Reading the interface of a minibinder with an ImmA/IrrE family metallo-endopeptidase

The surface covered here is a patch of short strands, loops and a little helix, where exposed aromatic side chains lie among charged ones. It belongs to the target, an ImmA/IrrE family metallo-endopeptidase from a Chloroflexota bacterium, and the binder is a helical protein of 76 residues.

Target sequence: MRAFRLGRDLAVRHVVQPGGDLTPVLKSLGLEVVPWRFRGRLREVIFEGAIGIEESLPENWQRWLTAHAIGHHALHTGTSFYLASWQWVNRVKAERQAEEFAAGLLLPPQAMNGVGEVRLAARCGVPREKARWALEKFGPAGDQER

Starting binder: MKTFVERFRKRARRGGIPSHKSRRFLKFLEEIYRYIAQNPDDDDDKEDLERELEEIADEALEFLARRLRKSREENQ

Predicted complex (target, then binder):
């Protein structure tokens, strides 16, 4: 919950709307997104202000990973990565905090009212599975999809 | 863990990456490795994960090396 709130505070500070542009946040933190072609399972890496993001990912995934990298920058020592198969890494505290931060940055609680994962994902420009997870963890008790 | 760390440092040196610039990445990989060693739910997953960590290290060090080269060029 603390990491989610920190992401939310950052989004409010920069007036990040649902689905909105993260460029003001990136610039304020001295960060830039660098399109990159990874050969293996790596999809994201941050190094000294540069966030390498796999350029072949759908835009919603690139947006999520950008927010995830911002979380690592804001909460940790500034190095992160993302694997295509993530389940075992979610058990690492630093990764859980970065994921919660990303949810706070991208998914305002008000956007979760009265919607399911599909509509939330579309509204906020995030992967459906991340919207589902965020609703379960931070949302109201379930809902009718509009 | 010891052998993984030694291989990481060797690869970073060969890529021209000063140890202080790769230290945070190594620490992060060590945390993941240690967490998995403490929670061995599946032996096959553990071996696959160790292999994936080596591949991640190689790809990450490639990115780090590229950024360091670009930074040097921008600073003349």
């Amino acid at each position: 919950m603390r990491a989610f709130r920190l992401g939310r505070d950052l989004a409010v500070r920069h007036v990040v709307q649902p689905g909105g542009d993260l460029t003001p946040v990136l610039k304020s933190l001295g960060l830039e997104v660098v399109p990159w072609r990874f050969r293996g399972r790596l999809r994201e890496v941050i190094f000294e202000g540069a966030i390498g993001i796999e350029e072949s990912l759908p835009e919603n995934w690139q947006r999520w990973l950008t927010a995830h990298a911002i979380g690592h920058h804001a909460l940790h020592t500034g190095t992160s990565f993302y694997l295509a198969s993530w389940q075992w890494v979610n058990r690492v505290k630093a990764e859980r905090q970065a994921e919660e931060f990303a949810a706070g940055l991208l998914l305002p609680p008000q956007a979760m009212n009265g919607v399911g994962e599909v509509r939330l994902a579309a509204r906020c420009g995030v992967p459906r599975e991340k919207a589902r997870w965020a609703l379960e963890k931070f949302g109201p008790a379930g809902d009718q999809e509009r | 863990m010891k052998t993984f760390v030694e291989r990481f440092r060797k690869r970073a040196r060969r890529g021209g990456i000063p140890s202080h610039k790769s230290r945070r990445f190594l620490k992060f990989l060590e945390e993941i490795y240690r967490y998995i060693a403490q929670n061995p739910d599946d032996d096959d997953d553990k071996e696959d994960l160790e292999r994936e960590l080596e591949e991640i290290a190689d790809e990450a060090l490639e990115f780090l090396a590229r950024r360091l080269r670009k930074s040097r060029e921008e600073n003349q």

All structures and binding outcomes below come from computation, and none is an experimental measurement.

At the start, the binder meets the target with helices 2 and 3. Each mutant is made from, and compared with, the best design so far, called the baseline. Edits are always in the binder, and target residues are identified as such.

Mutant 1. What happens with Tyr35 to Trp in helix 2, plus Glu59 to Lys and Glu62 to Ser in helix 3? Prediction: The mutant is inferior by the score, and the binder sits differently. Tyr35 gives up a hydrogen bond to the backbone of target Arg91, and the tryptophan lies against target Phe81 and Trp86. Glu59 loses its hydrogen bonds to the backbone of target Arg39, Gly40 and Leu42, while the lysine rests on target Trp36. Ser62 cannot keep the salt bridge to target Arg39. Removing two acids beside an arginine-bearing loop plausibly hurts, but no edit is isolated.

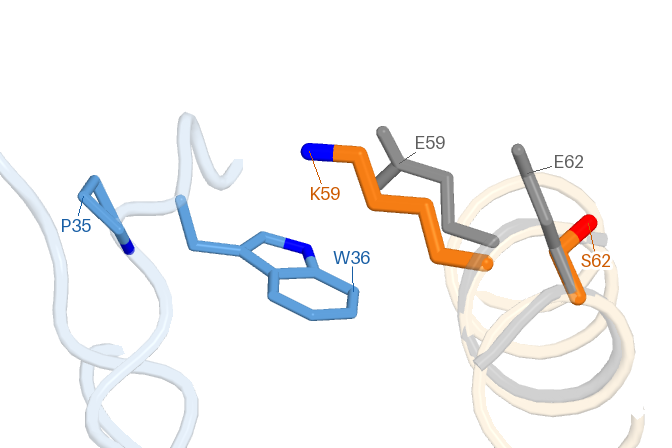
Glu59 to Lys and Glu62 to Ser near target Pro35 and Trp36, with the old binder laid onto the new pose, old side chains gray, new ones orange and target residues blue. Only one of the repeated predictions is pictured each time, with dashes for its possible hydrogen bonds; the text counts only contacts that most of the models share.

Mutant 2. How does Ile32 to Met, in helix 2, compare? Prediction: The score is about level, so the baseline stays. Isoleucine only grazes target Val89 and Val92, whereas the longer, flexible methionine reaches target Trp86 and Trp88. The added packing brings no evident advantage.

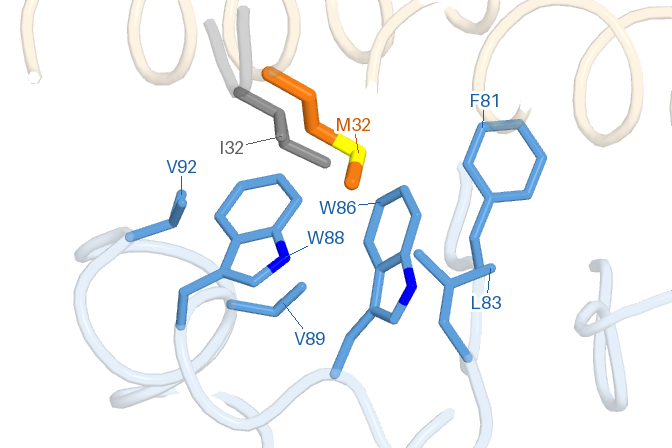
Ile32 to Met among target Trp86, Trp88, Val89 and Val92.

Mutant 3. What follows from Asn39 to Gln, in a loop, with Ile56 to Leu in helix 3? Prediction: By the score this pair is inferior, and it is dropped. Gln39 loses the asparagine's faint contact with target Arg91. Leu56 meets target Leu42, Phe81 and Leu83 just as isoleucine does, while binder Phe28 parts from target Glu95. These small shifts offer no clear explanation.

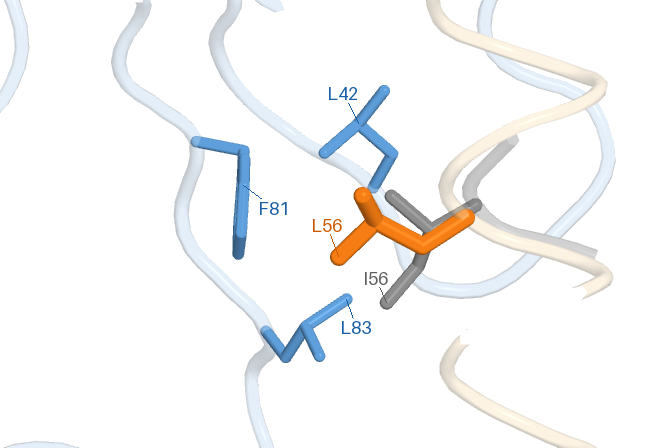
Ile56 to Leu beside target Leu42, Phe81 and Leu83.

Mutant 4. How do Phe28 to Gln in helix 2 and Leu64 to Trp in helix 3 fare together? Prediction: They roughly tie with the baseline and are not kept. Gln28 stays against target Phe81, leaves target Glu95 and hydrogen-bonds to the backbone of target Thr79. Trp64 covers target Val45 as well as the Phe47 that leucine touches. Either both edits matter little or their effects cancel.

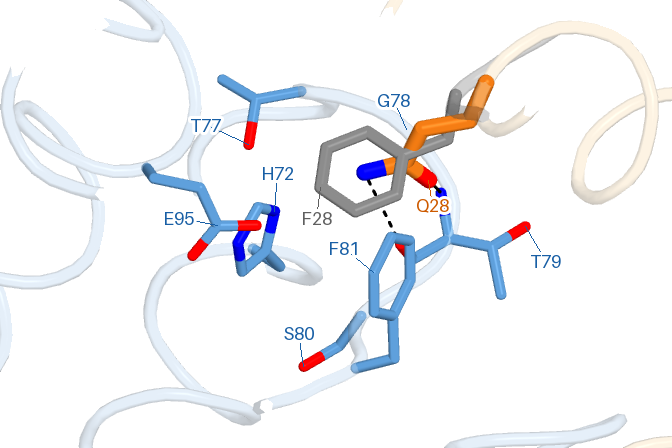
Phe28 to Gln near target Thr79, Phe81 and Glu95.

Mutant 5. What does Leu64 to Phe do on its own? Prediction: This mutant is superior by the score and becomes the baseline. The phenyl ring keeps target Phe47 and extends to target Val45, probably fitting this nonpolar strand surface better than leucine. Nearby, binder Glu62 gains contact with target Trp36, and binder Glu59 moves a backbone hydrogen bond from target Arg39 to Arg41.

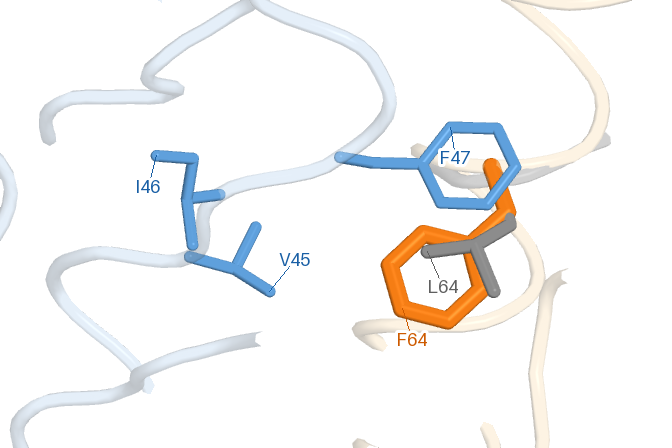
Leu64 to Phe against target Val45 and Phe47.

Mutant 6. What is the effect of Lys21 to Arg in helix 2? Prediction: The score hardly moves, and lysine stays. Both side chains lie on target Phe47 and form a salt bridge with target Glu48, so either long, positively charged residue seems to serve.

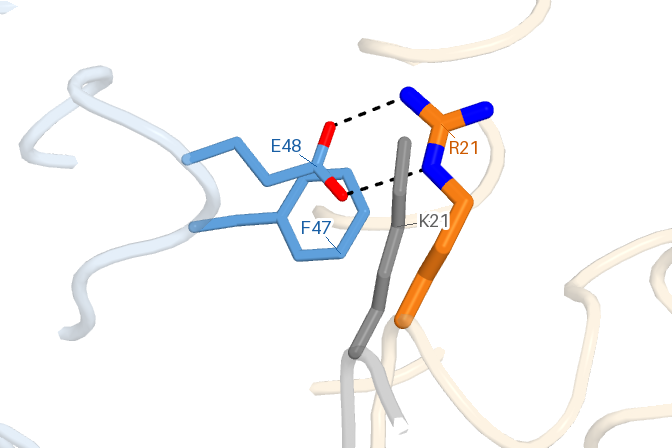
Lys21 to Arg beside target Phe47 and Glu48.

Mutant 7. Where does Ile32 to Val leave the design? Prediction: It stands about even with the baseline, which is retained. Isoleucine now touches target Phe81, Trp86 and Trp88. Valine, one carbon smaller, loses Trp86, while binder Phe25 picks up target Val45. Taken with the methionine result, this suggests that position 32 accepts nonpolar side chains of several sizes.

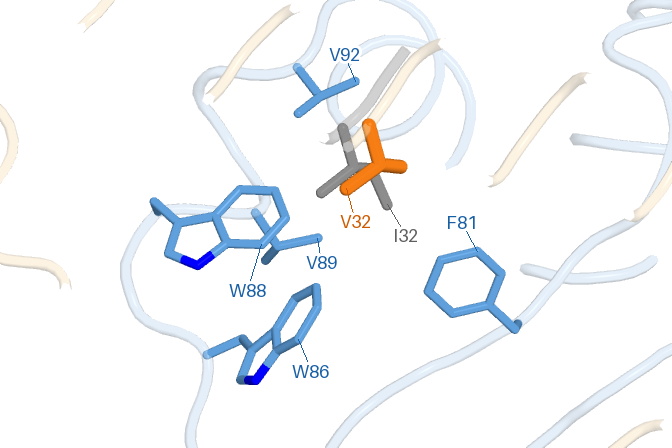
Ile32 to Val near target Phe81, Trp86 and Trp88.

Mutant 8. What comes of Ile56 to Val with Phe63 to Ala, both in helix 3? Prediction: The mutant is far inferior by the score and is discarded. The model cannot place it reliably, so its contacts are unknown. In the baseline, Ile56 rests on target Leu83 and Trp86, and Phe63 fills a hollow lined by target Val34, Trp36, Val45, Phe47, Ala50 and Gly52. Losing that ring is the likelier cause, although both side chains shrink at once.

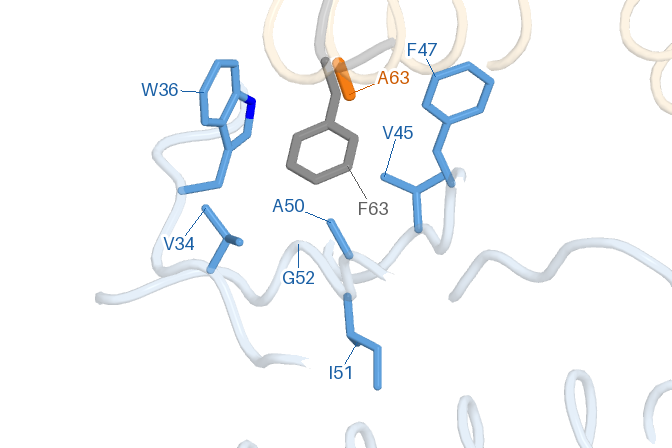
Phe63 to Ala, with the variant laid onto the earlier design's pose, among target Val34, Trp36, Val45 and Phe47.

Mutant 9. How does the design respond to Phe64 to Tyr? Prediction: Tyrosine is inferior by the score, so phenylalanine remains. The ring still meets target Phe47 but no longer Val45. The added hydroxyl makes no hydrogen bond to the target and may keep the ring from settling on this greasy patch.

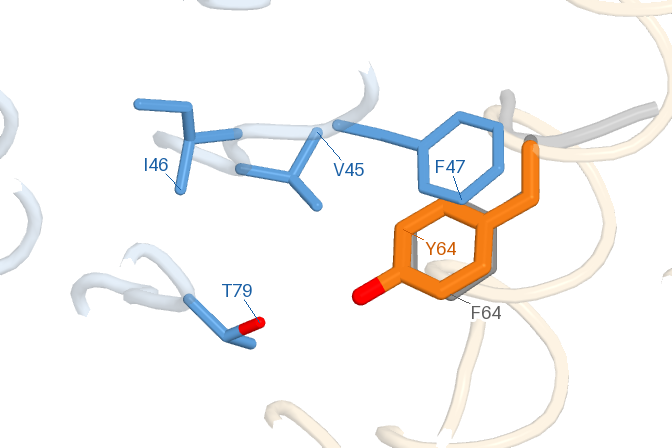
Phe64 to Tyr near target Val45 and Phe47.

Mutant 10. What results when Phe28 to Gln is paired with Asn39 to Val? Prediction: The score rates the pair superior, and both edits enter the baseline. Of the phenylalanine's target partners, Thr79, Phe81 and Glu95, glutamine keeps only Phe81. Neither residue at position 39 holds a lasting contact. Elsewhere, binder Leu49 gains target Trp86 and binder Glu59 shifts along the target's Arg39 loop. The contacts leave the gain unexplained, and neither edit can be credited alone.

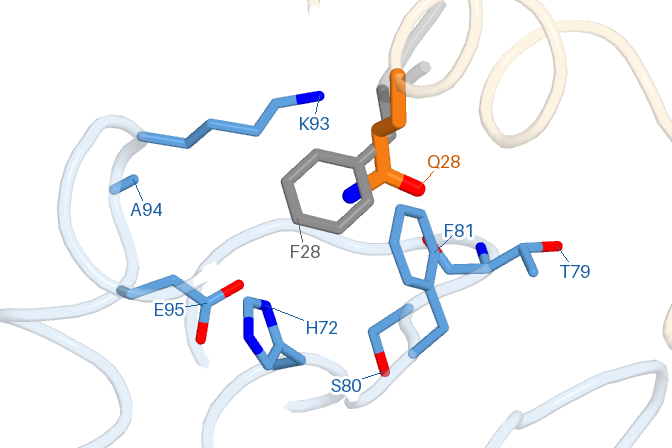
Phe28 to Gln near target Thr79, Phe81 and Glu95.

Mutant 11. What about Arg11 to Glu in helix 1, together with Ile56 to Thr? Prediction: The score is essentially unchanged, as is the baseline. Position 11 stays clear of the target with either charge. Threonine, branched like isoleucine but smaller and polar, keeps target Leu83 and loses Trp86, while binder Leu49 gains target Trp88. Position 56 apparently need not be wholly nonpolar.

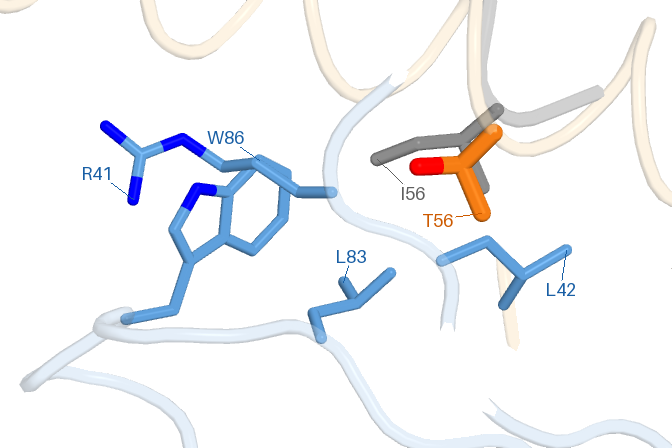
Ile56 to Thr near target Leu83 and Trp86.

Mutant 12. How does Arg66 to His, in helix 3, turn out? Prediction: The two designs score much alike, and arginine is kept. Each side chain lies against target Trp36. Both have flat groups able to rest on an indole ring, which may matter more here than a full positive charge.

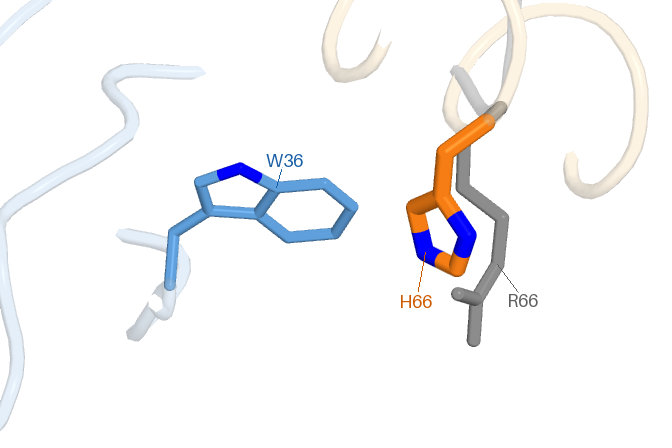
Arg66 to His against target Trp36.

Mutant 13. What happens with Leu49 to Met and Phe63 to Leu, both in helix 3? Prediction: By the score the result is greatly inferior, and neither edit is kept. Position 49 trades target Trp86 for Trp88. Leu63 retains target Trp36 and Val45 and adds Phe38, but loses Val34, Phe47, Ala50 and Gly52. Leucine probably cannot fill the hollow as a flat ring does, though the methionine may contribute.

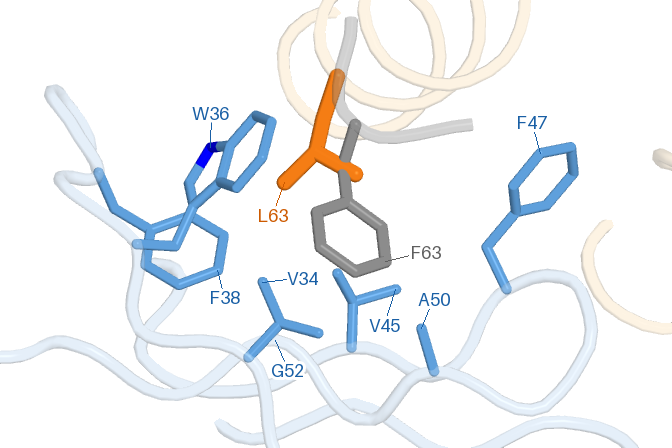
Phe63 to Leu among target Val34, Trp36, Phe38, Val45 and Phe47.

Mutant 14. What is the combined effect of Lys21 to Arg, Pro40 to Ala in a loop, and Glu59 to Asp? Prediction: The mutant is on a par with the baseline and does not replace it. Arg21 keeps the salt bridge to target Glu48 but leaves Phe47, and position 40 remains off the interface. Asp59 preserves the hydrogen bonds to the backbone of target Arg39 and Gly40, so the shorter acid seems able to do the same job.

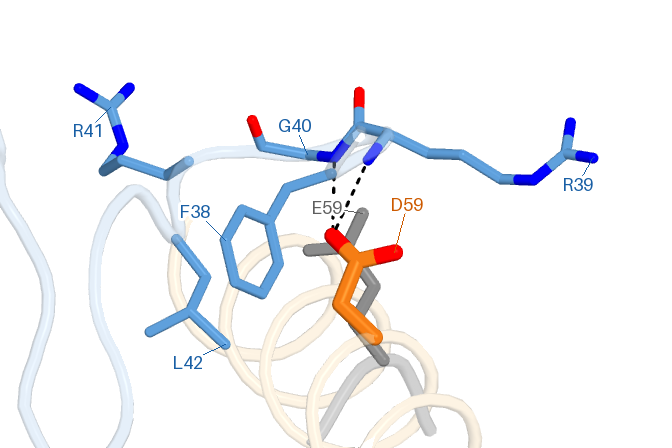
Glu59 to Asp beside the target loop from Phe38 to Leu42.

Mutant 15. How do Lys21 to Ile, Ile56 to Tyr and, in helix 3, Arg67 to Tyr perform? Prediction: The trio is inferior by a wide margin in the score and is set aside. Ile21 cannot form the salt bridge to target Glu48. Tyr67 keeps target Ala50 but loses Phe47, the salt bridge to target Glu32 and a hydrogen bond to the Glu48 backbone. Tyr56 leaves target Leu83 and Trp86 for Leu42 and Phe81, with hydrogen bonds to target Thr79 and the Ser80 backbone. Lost charge pairs or added bulk could each be responsible.

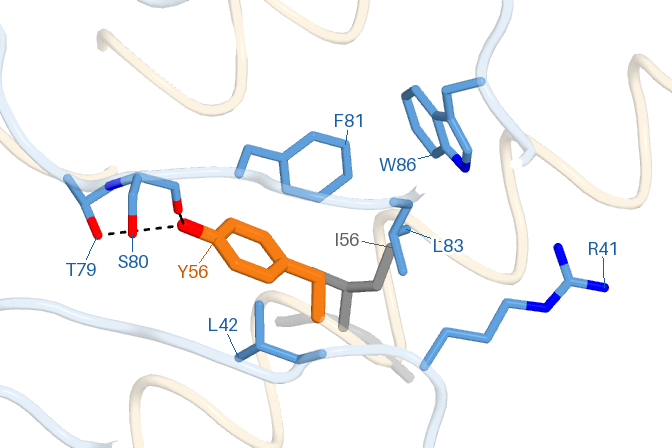
Ile56 to Tyr among target Leu42, Thr79, Ser80, Phe81, Leu83 and Trp86.

Mutant 16. What does Glu55 to Lys, in helix 3, bring? Prediction: There is little difference in the score, and the baseline stands. Neither side chain engages the target steadily, which probably explains why reversing the charge is tolerated. Binder Glu59 rearranges along the target's Arg39 loop without evident cost.

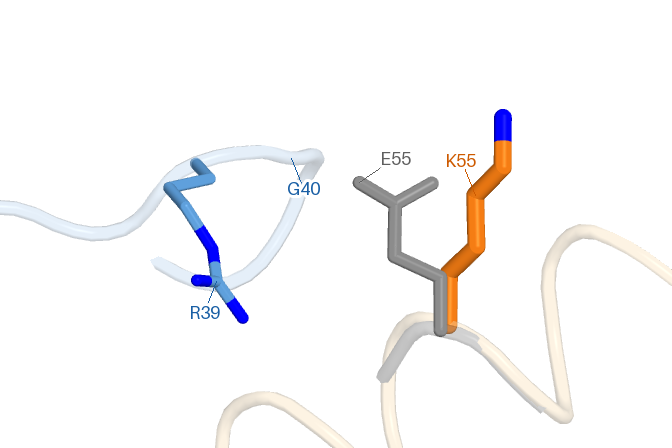
Glu55 to Lys near target Arg39 and Gly40.

Mutant 17. How does Leu53 to Trp, in helix 3, compare? Prediction: Tryptophan proves far inferior by the score, so leucine stays. Both only brush target Trp86, and binder Leu49 loses its contact with that residue. So small a contact change hardly accounts for the drop, and the bulky ring may instead disturb the packing of the binder's own helices.

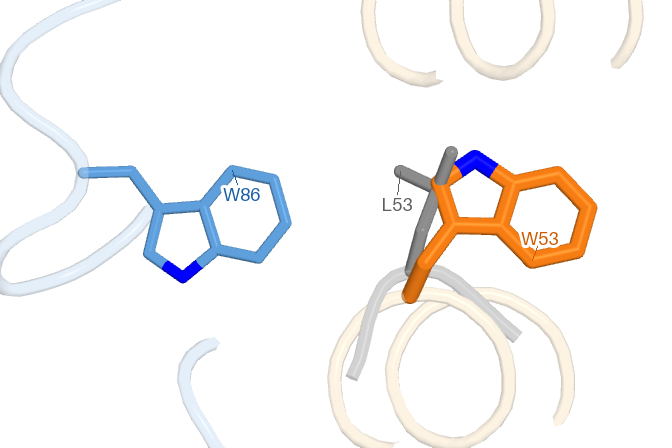
Leu53 to Trp near target Trp86.

Mutant 18. What follows from Gln28 to Met with Phe63 to His? Prediction: The score marks this mutant as much inferior, and it goes no further. Met28 keeps target Phe81 and adds His72. His63 holds target Trp36 and Val45 but loses Val34, Phe47, Ala50 and Gly52. A smaller, polar ring seems a poor match for the hollow. The edit is not isolated, but alanine and leucine here also accompany large losses.

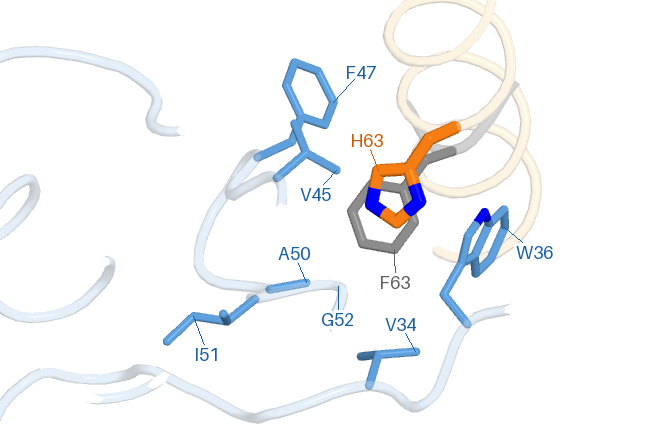
Phe63 to His among target Val34, Trp36, Val45 and Phe47.

Mutant 19. What comes of Gln38 to Asp in helix 2, with Glu59 to Asp and Arg67 to Met? Prediction: This combination is superior by the score, and all three edits are carried forward. Position 38 has no regular target partner before or after. Asp59 keeps the backbone hydrogen bonds to target Arg39 and Gly40 and adds a salt bridge to Arg39. Met67 retains target Phe47 and Ala50 and gains Val34. It gives up the hydrogen bond to the target Glu48 backbone and the salt bridge to target Glu32, which binder Lys70 takes over. Extra nonpolar packing with the charge pair preserved may explain the gain, but the credit cannot be divided.

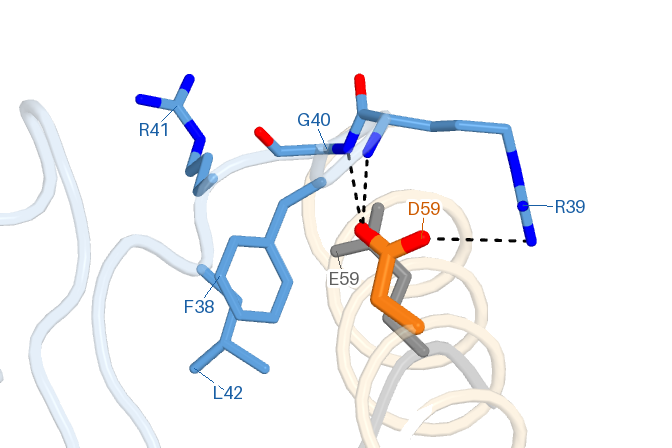
Glu59 to Asp beside target Phe38, Arg39 and Gly40.

Mutant 19 is the best design overall, far superior to the start by the score and with a confidently predicted interface. It carries Phe28 to Gln, Gln38 to Asp, Asn39 to Val, Glu59 to Asp, Leu64 to Phe and Arg67 to Met.

Final binder: MKTFVERFRKRARRGGIPSHKSRRFLKQLEEIYRYIADVPDDDDDKEDLERELEEIADDALEFFARMLRKSREENQ

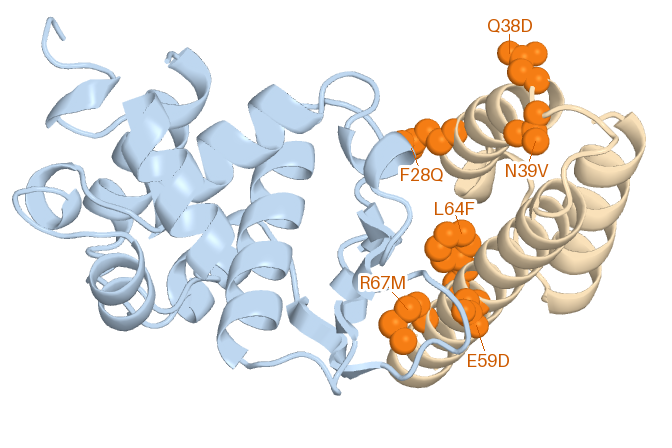
The whole final complex, with the target pale blue, the binder pale orange and side chains that differ from the start as orange spheres.

The predictions favor a nonpolar center on the target's strands. Binder Phe63 fills the hollow between target Val34, Trp36, Val45 and Phe47, and phenylalanine at 64, the only edit to improve the score alone, covers target Val45 and Phe47. Binder Met67 and Leu68 extend this patch. A second patch, around target Phe81, Leu83 and Trp86, takes binder Phe25, Gln28, Ile32, Leu49, Leu53 and Ile56, with some latitude at 32 and 56.

Around these patches, the favored designs pair charges: lysine or arginine at binder position 21 for target Glu48, Lys70 for target Glu32, and acids at 52, 59 and 62 for target Arg41 and Arg39. The acid at 59 also accepts hydrogen bonds from that loop's backbone.

The predictions argue against tryptophan at 53 and tyrosine at 64. On the evidence of combined edits only, they also discourage smaller or polar residues at 63, removing the acids at 59 and 62, and pairing tyrosines at 56 and 67 with an uncharged residue at 21.